# Side-chain changes in a nanobody against a ferritin-like protein

The starting design was a 118-residue nanobody (VHH), modelled with all three of its CDR loops against a helical surface of a ferritin-like domain-containing protein from Cystobacterineae. Every structure and every effect on binding described here was computed, not measured.

Target sequence: MSCEAPLVCDGRRPEGLCSDGAVAKGTPVLGALFAKMAHLEAASVPAFERLAEELAGHGAPEHLVRAARRSAKDEVRHAEAMESLARRHGAPMPELQVQPFQPRSLEALAIENAVEGCVRETYGALLAGWQARSAEDAQVRESLGTIAPDELRHAELSLAIDAWAMEQLSPEARERVNAARREAWRQLEQDASASHLPDEVVRLSGLPSADVASRLVRALASELMPGALA

Starting nanobody: QWQLVESGGGLVQAGGSLRLSCTASGFTIIIDIMGWYRQTAGNEREWVAFISFLRKTNYADSVKGRFTISRDNAKNTVYLQMNSLKPEDTAVYYCATRPIFEEDRKSWGQGTPVTVSS

A model of the two together, with the target as the first chain:
Amino acid sequence: MSCEAPLVCDGRRPEGLCSDGAVAKGTPVLGALFAKMAHLEAASVPAFERLAEELAGHGAPEHLVRAARRSAKDEVRHAEAMESLARRHGAPMPELQVQPFQPRSLEALAIENAVEGCVRETYGALLAGWQARSAEDAQVRESLGTIAPDELRHAELSLAIDAWAMEQLSPEARERVNAARREAWRQLEQDASASHLPDEVVRLSGLPSADVASRLVRALASELMPGALA
Amino acid sequence: QWQLVESGGGLVQAGGSLRLSCTASGFTIIIDIMGWYRQTAGNEREWVAFISFLRKTNYADSVKGRFTISRDNAKNTVYLQMNSLKPEDTAVYYCATRPIFEEDRKSWGQGTPVTVSS
């Protein structure tokens, strides 16, 4: 999938995700945005359910497994909230298609968690809070204000899972996870910089313009992986 | 209107404890770096502690090991737990935002006085 605007980071992309959240041409731009957000939230449900199963299978601390299960339930509510916004702006809920789950190595789990959780969802949590503050549309502010605390907990969970997994992995596996994390920061900054939204969509949705988005990604990367964005 | 309101200050004997609270209204603090500062008469405000939106904490050397900053985003509140208080901790304590972008202005509370008697 190309890095078309808008960039959405409000959830986890599970391995095997085959659908892209696209809606019919002619759909109002704001509706299409919320449909894409709703689609990613819906995809996050199996992503977190799968994560909980894999954590348990690798002997992760029980509190991480429970937090992943709780996160799946959060994503059901978030998908419903974004679907409501999408329908209000003339967009239907797009179909979700995810291929069957197969348990993975700890390294594969750790790479996905670093990329989807530590990098992308952490930025998504920041965006949710930013939208809750910045959106001119009151329903967007209210919905994202409710979602943002949950997204922050998901980002914190991702960081905790990363810390645990890295302790278990060989030095060689750790380096592969860190290489994937570094590339994820670079890709996220590139996607944010290339994200073009009409001024009205920026204003109403509260999503940042490309310039502001790039600055937010850089600030976050500086805190979480100093030097990743040279 | 964005406001920060501190509470929990008061008079306490040396060795005692206080917990300060800072509640925001008009905005949510979830994405902000939040901090505590203090000011004695005739001096500039000095930072005491801050906490990032991901709960990473930093403390001034004079308070490390005695003070703990925390946040409760559901209550839109930041706390400063102050233990083993000393007379030199006597000050007016202020809560403030630290903006993501340095060019933006900090929002400040009105302050809550803390007095630590010998």
């Amino acid at each position: 999938m190309s890095c078309e605007a808008p960039l959405v980071c409000d959830g986890r992309r599970p391995e095997g995700l085959c659908s892209d959240g696209a809606v019919a041409k002619g759909t109002p731009v704001l509706g299409a945005l919320f449909a894409k957000m709703a689609h990613l939230e819906a995809a996050s449900v199996p992503a977190f359910e799968r994560l909980a199963e894999e954590l348990a299978g690798h002997g992760a601390p029980e509190h991480l497994v429970r937090a992943a299960r709780r996160s799946a339930k959060d994503e059901v509510r978030h998908a419903e909230a974004m679907e409501s916004l999408a329908r209000r702006h003339g967009a239907p809920m797009p179909e979700l298609q995810v291929q069957p789950f197969q348990p993975r190595s700890l390294e594969a789990l750790a790479i996905e968690n670093a990329v989807e959780g530590c990098v992308r969802e952490t930025y998504g949590a920041l965006l949710a809070g930013w939208q809750a503050r910045s959106a001119e549309d009151a329903q967007v502010r209210e919905s994202l204000g409710t979602i943002a605390p949950d997204e922050l907990r998901h980002a914190e969970l991702s960081l905790a899972i990363d810390a645990w997994a890295m302790e278990q992995l060989s030095p060689e596996a750790r380096e592969r996870v860190n290489a994937a994390r570094r590339e994820a920061w670079r890709q996220l900054e590139q996607d944010a910089s290339a994200s073009h939204l009409p001024d009205e969509v920026v204003r109403l949705s509260g999503l940042p313009s490309a310039d502001v988005a790039s600055r937010l990604v850089r600030a976050l990367a500086s805190e979480l992986m100093p030097g990743a964005l040279a | 209107q964005w406001q920060l309101v501190e509470s929990g200050g008061g008079l306490v004997q040396a060795g005692g404890s206080l917990r300060l609270s800072c509640t925001a209204s008009g905005f949510t603090i979830i994405i902000d770096i939040m901090g505590w500062y203090r000011q004695t008469a005739g001096n500039e405000r000095e930072w005491v502690a801050f906490i990032s939106f991901l709960r990473k904490t930093n403390y001034a050397d004079s308070v490390k090991g005695r003070f703990t900053i925390s946040r409760d985003n559901a209550k839109n509140t930041v706390y400063l737990q102050m233990n083993s208080l000393k007379p030199e901790d006597t000050a007016v304590y202020y809560c403030a935002t630290r903006p993501i972008f340095e060019e933006d202005r900090k929002s400040w509370g009105q302050g809550t006085p803390v007095t630590v008697s010998s």

Residues are numbered sequentially along each chain, without an antibody numbering scheme.

In CDR1, Ile30 lay against the target's Ala148, Pro149 and Leu152, and Ile31 against its Leu126, Gly129, Trp130 and Arg133. That arginine also formed a salt bridge with the binder's Asp32, hydrogen-bonded to the backbone of Thr28 and touched Trp2 of the framework.

In CDR2, Phe53 met the target's Leu152 and Leu220, and Leu54 met its Thr122 and Leu224. Flanking this nonpolar pair, Ser52 hydrogen-bonded to target Glu223 and Arg55 paired with target Glu156. In CDR3, Ile100 rested on target Leu216, Phe101 sat among the target's Trp130, Val212, Arg215 and Leu216, and Glu103 made a salt bridge with Arg215.

Each design was built from, and compared with, the best one so far, called the template.

## I31L

Replacing Ile31 in CDR1 with leucine was predicted to impair binding. Leucine still reached the target's Leu126 and Gly129 but let go of Trp130 and Arg133. Elsewhere, the binder's Trp2, Ile100 and Phe101 lost their contacts with target Arg133, Leu216 and Arg215, respectively. The two side chains are isomers, so the likely cause was shape: isoleucine branches closer to the backbone, which may fit this helix better.

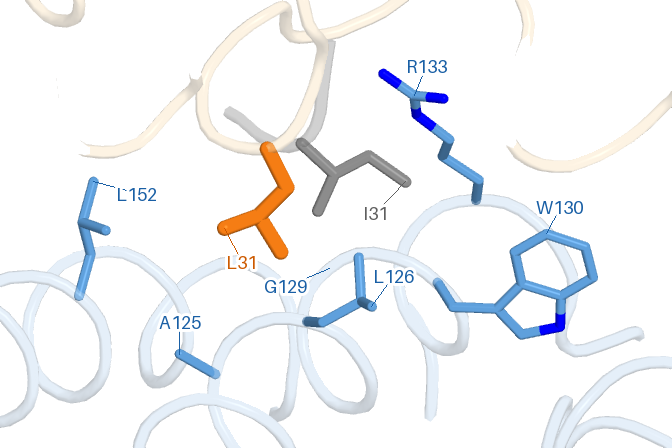
I31L, with the old side chain in gray, the new one in orange, and target residues including Leu126, Gly129, Trp130 and Arg133 in blue. Each close-up shows one of several predicted models, with close polar atoms joined by dashes; the description keeps to bonds found in a majority of the models.

## I31N

With asparagine at the same position, predicted affinity fell sharply. The design could not be placed reliably on the target, so there were no new contacts to interpret. Plausibly, a polar amide was a poor substitute for isoleucine beside the target's Leu126 and Trp130. The starting design remained the template.

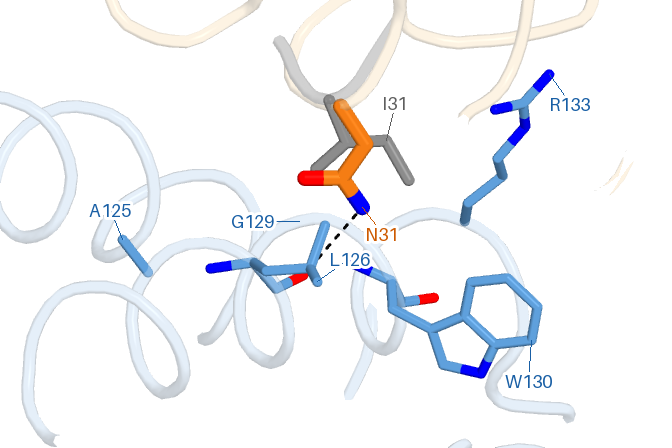
I31N beside target Ala125, Leu126, Gly129, Trp130 and Arg133.

## T28Q + F101Y

Glutamine at position 28 in CDR1, together with tyrosine at 101 in CDR3, came out ahead in the prediction. Gln28 kept the backbone hydrogen bond to target Arg133, and Tyr101 lay against the target's Trp130, Val212, Arg215 and Leu216, just as phenylalanine had. The binder's Ile100 loosened from Leu216.

These contacts do not explain the gain. Tyrosine keeps the aromatic ring and adds a hydroxyl, which might suit a partly polar site, but neither change was tested alone. Both were carried into the new template.

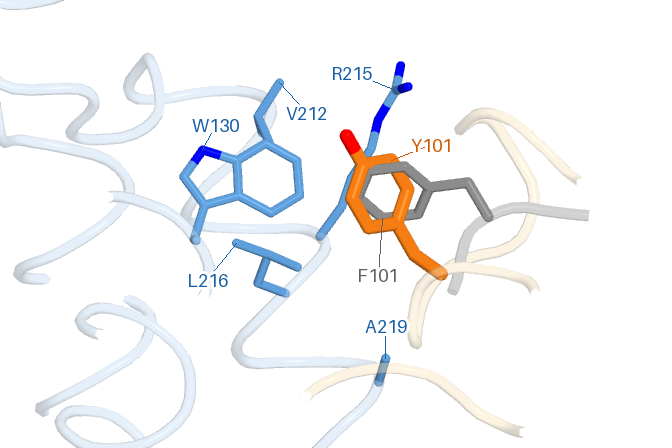
F101Y among target Trp130, Val212, Arg215, Leu216 and Ala219.

## Q28T + E103P

Restoring threonine at 28 while placing proline at 103 in CDR3 left predicted affinity about level. The hydrogen bond to target Arg133 persisted, as a backbone bond can when the side chain is swapped. Proline gave up the glutamate's salt bridge with target Arg215 and found no lasting partner. That bridge therefore looked dispensable, although the two changes could have offset each other. The template kept Gln28 and Glu103.

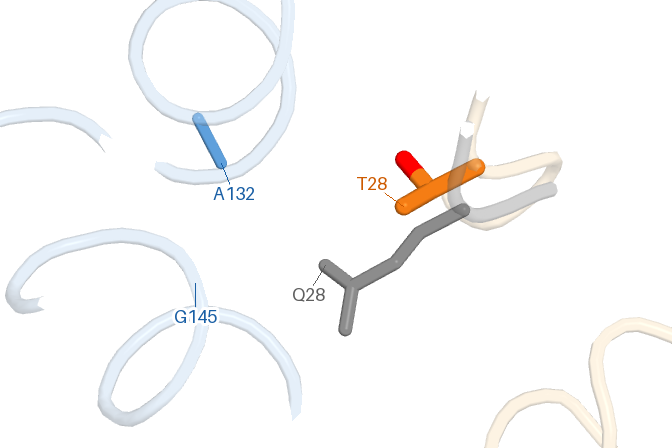
Q28T with target Ala132 and Gly145.

## I31M + E103Y

The design with methionine at 31 and tyrosine at 103 ranked far worse. Met31 stayed on the target's Gly129 but traded Leu126, Trp130 and Arg133 for Ala125 and Ala148. Tyr103 made no consistent contact in place of the bridge to Arg215, and the binder's Arg105 came close to target Arg133, bringing positive charges together.

The earlier designs cast suspicion on the loss of Ile31, though this pair cannot separate the two effects. Neither change was kept.

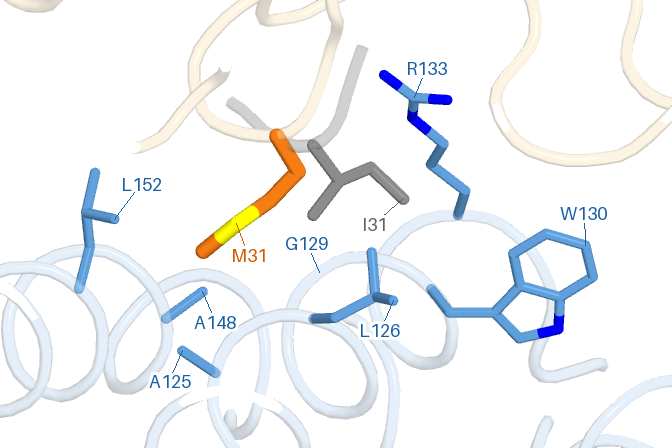
I31M with target Ala125, Leu126, Gly129, Trp130, Arg133, Ala148 and Leu152.

## I100L

Leucine in place of Ile100 in CDR3 was predicted to be harmless but no help. In the template, isoleucine only grazed the target's Leu126, Leu216 and Ala219; leucine did likewise and also brushed Leu220. The binder's Lys56 gained contact with target Glu223, while Glu103 lost its salt bridge. A loosely held side chain probably has room to change its branching, unlike the one at position 31. Ile100 stayed.

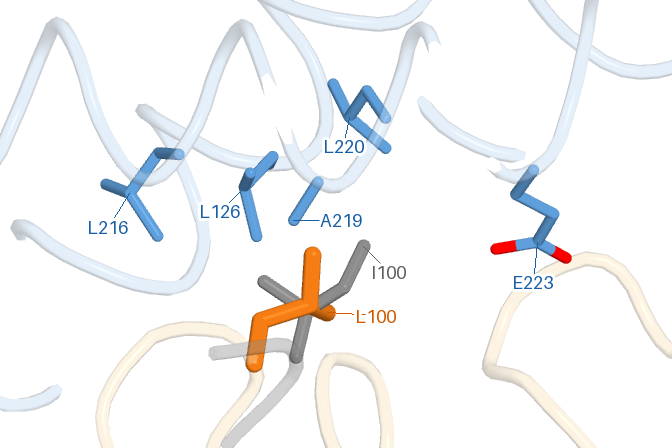
I100L near target Leu126, Leu216, Ala219, Leu220 and Glu223.

## I30K

Lysine at position 30 in CDR1 was predicted to be very harmful. Isoleucine had covered the target's Ala148, Pro149 and Leu152, whereas lysine left that patch and only skimmed Arg133 and Gly145. The binder's Phe53 picked up target Leu126, but Trp2 lost Arg133 and Glu103 lost Arg215.

A nonpolar patch offers nothing to compensate for stripping water from a charge, and the nearby arginine may have added repulsion. The change was dropped.

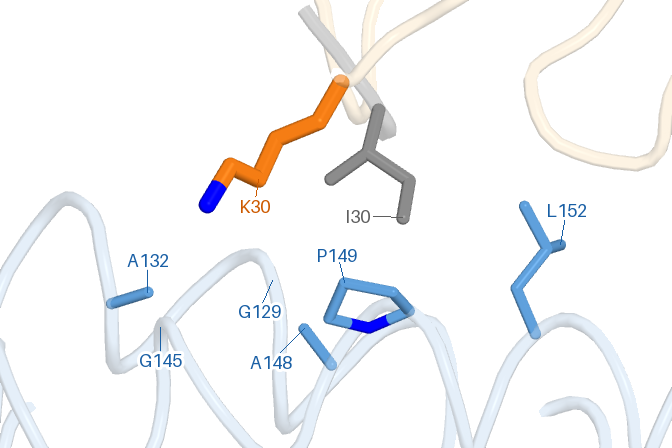
I30K with target Gly129, Ala132, Gly145, Ala148, Pro149 and Leu152.

## Q28W

Tryptophan at position 28 came out behind in the prediction. The backbone hydrogen bond to target Arg133 disappeared, leaving only glancing contact with Ala132 and Arg133. Threonine and glutamine had both supported that bond, so the bulky ring may have shifted this part of CDR1. The template retained Gln28.

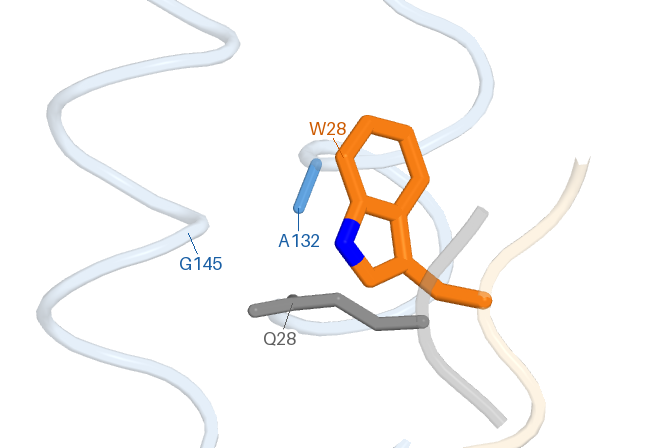
Q28W alongside target Ala132 and Gly145.

## D32P + F53L

Predicted affinity fell steeply with proline at 32 in CDR1 and leucine at 53 in CDR2. No trustworthy arrangement of the complex emerged, so only the old contacts offer clues. Proline removed the charge that had paired with target Arg133 and would also restrict the backbone, while leucine removed the ring that had rested on the target's Leu152 and Leu220. Either or both could have been responsible, and both were discarded.

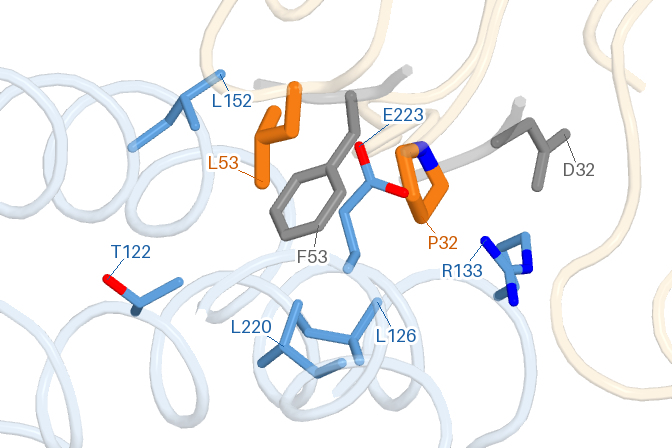
D32P + F53L with target Thr122, Leu126, Arg133, Leu152, Leu220 and Glu223.

## D104Q

Exchanging Asp104 in CDR3 for glutamine gave a design that ranked about the same. The longer, neutral side chain settled against target Trp130, which aspartate had hardly reached. An added contact evidently need not raise predicted affinity, and the template was unchanged.

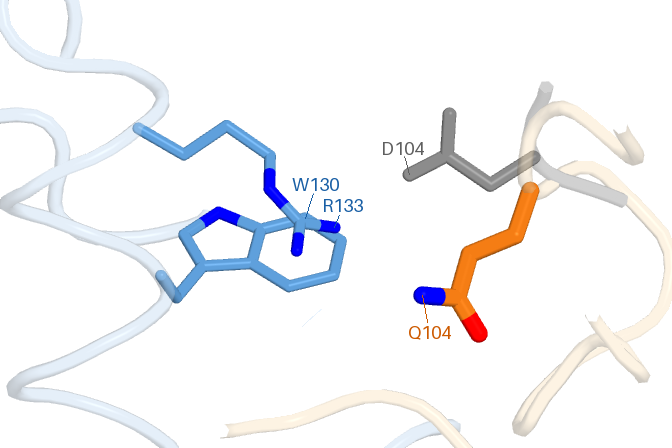
D104Q beside target Trp130 and Arg133.

## F53I

Isoleucine at position 53 came out roughly even with the template in the prediction. Phenylalanine's close fit against the target's Leu152 and Leu220 gave way to light contact with those residues, Glu156 and Glu223, and the binder's Leu54 lost target Thr122. The thinner contacts do not account for the level result, but it suggests that an aromatic ring was not essential in this template. Phe53 was retained.

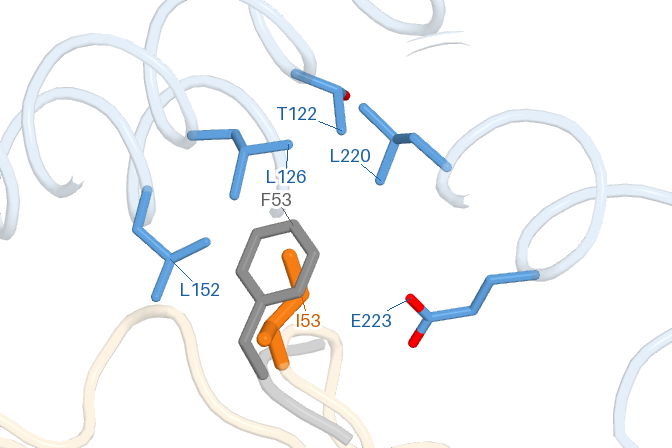
F53I among target Thr122, Leu126, Leu152, Leu220 and Glu223.

## I30F

Phenylalanine at position 30 was predicted to improve binding. It held the target's Ala148, Pro149 and Leu152 and extended to Gly129, while the binder's Phe53 gained target Ala125 and Leu126. Fuller nonpolar packing by CDR1 and CDR2 apparently outweighed the loss of Trp2's contact with target Arg133 and of Glu103's bridge to target Arg215. This design became the template.

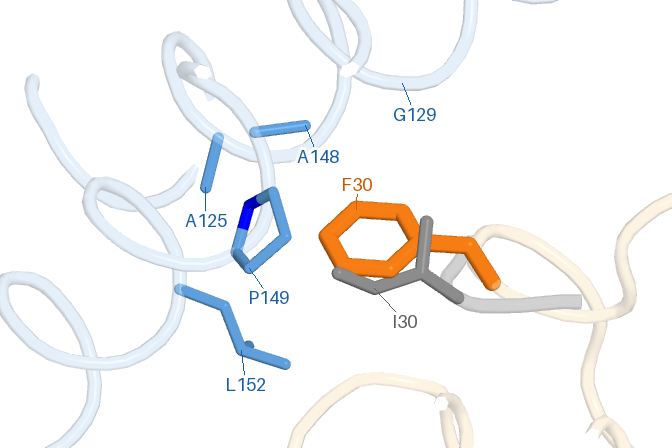
I30F with target Ala125, Gly129, Ala148, Pro149 and Leu152.

## F53H

Histidine at position 53 ranked far worse. Phenylalanine had been nestled among the target's Ala125, Leu126, Leu152 and Leu220; histidine made only faint contact with those leucines and Glu156. Isoleucine had also made light contacts, yet was tolerated in the previous template. Histidine's polarity in a leucine-rich site is therefore a likelier explanation than looser packing alone. Phe53 stayed.

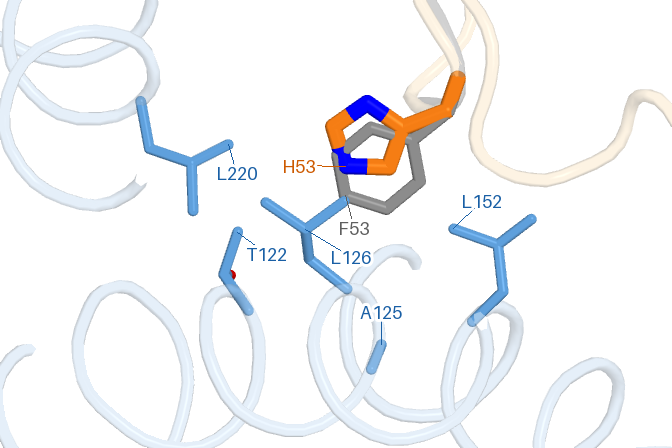
F53H amid target Thr122, Ala125, Leu126, Leu152 and Leu220.

## F30M

Predicted affinity rose when methionine replaced Phe30. It kept the target's Ala148 and Leu152 while giving up Gly129 and Pro149, and the binder's Trp2 returned to target Arg133. A flexible nonpolar chain may have covered the patch while letting its neighbours settle more comfortably, although the contacts alone do not establish this. Met30 was carried forward.

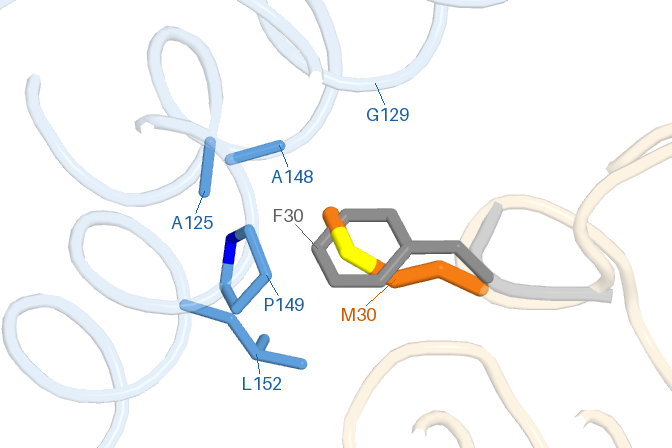
F30M near target Ala125, Gly129, Ala148, Pro149 and Leu152.

## S52V

Valine in place of Ser52 in CDR2 was predicted to impair binding severely. It still touched target Glu223 but had no hydroxyl to continue serine's hydrogen bond. Phe53 gained target Thr122 and Leu54 gained target Leu152 and Ala155, while the binder's Glu102 lost a salt bridge that it made with target Arg215 in the template. Placing a hydrocarbon against a carboxylate deprived of its partner probably cost more than the extra packing repaid. Ser52 was kept.

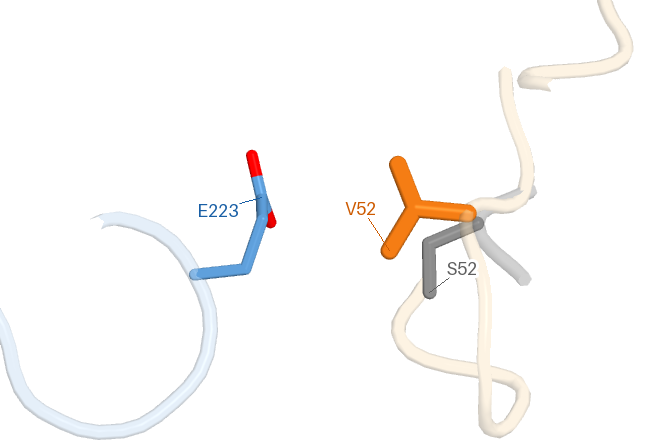
S52V beside target Glu223.

## The final design and what the target favors

The best design carried T28Q + I30M + F101Y. It ranked far better than the starting nanobody, and its interface was predicted with confidence.

Final nanobody: QWQLVESGGGLVQAGGSLRLSCTASGFQIMIDIMGWYRQTAGNEREWVAFISFLRKTNYADSVKGRFTISRDNAKNTVYLQMNSLKPEDTAVYYCATRPIYEEDRKSWGQGTPVTVSS

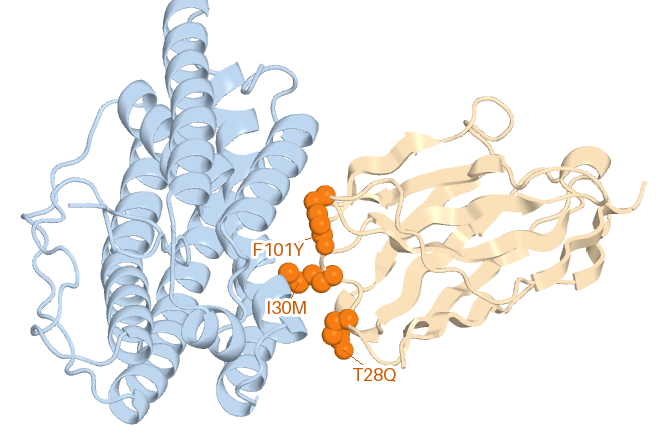
The whole final complex, with the target in pale blue, the binder in pale orange and the side chains changed by T28Q + I30M + F101Y as orange spheres.

The predictions favor a nonpolar centre built from binder positions 30, 31 and 53. Position 31 prefers isoleucine against the target's Leu126, Gly129, Trp130 and Arg133, where even leucine fell short. Position 30 wants a hydrophobic side chain over target Ala148 and Leu152, with methionine ahead of phenylalanine and phenylalanine ahead of isoleucine. Position 53 suits phenylalanine, and accepted isoleucine in the template where it was tried. Leu54, Ile100 and an aromatic residue at 101 extend this surface, although Leu54 was never varied.

Around that centre, the predictions favor keeping polar partners for the target's charges: Ser52 for Glu223, and a residue at 28, such as glutamine or threonine, that preserves the backbone bond to Arg133. The binder's Asp32 and Arg55 still paired with target Arg133 and Glu156 in the final model, but their individual worth was not isolated. Positions 100 and 104, and probably 103, appeared more forgiving.

The changes to avoid, by these predictions, are polar or charged side chains at 30, 31 or 53, a reshaped side chain at 31, a bulky ring at 28, and a nonpolar replacement for the hydroxyl at 52.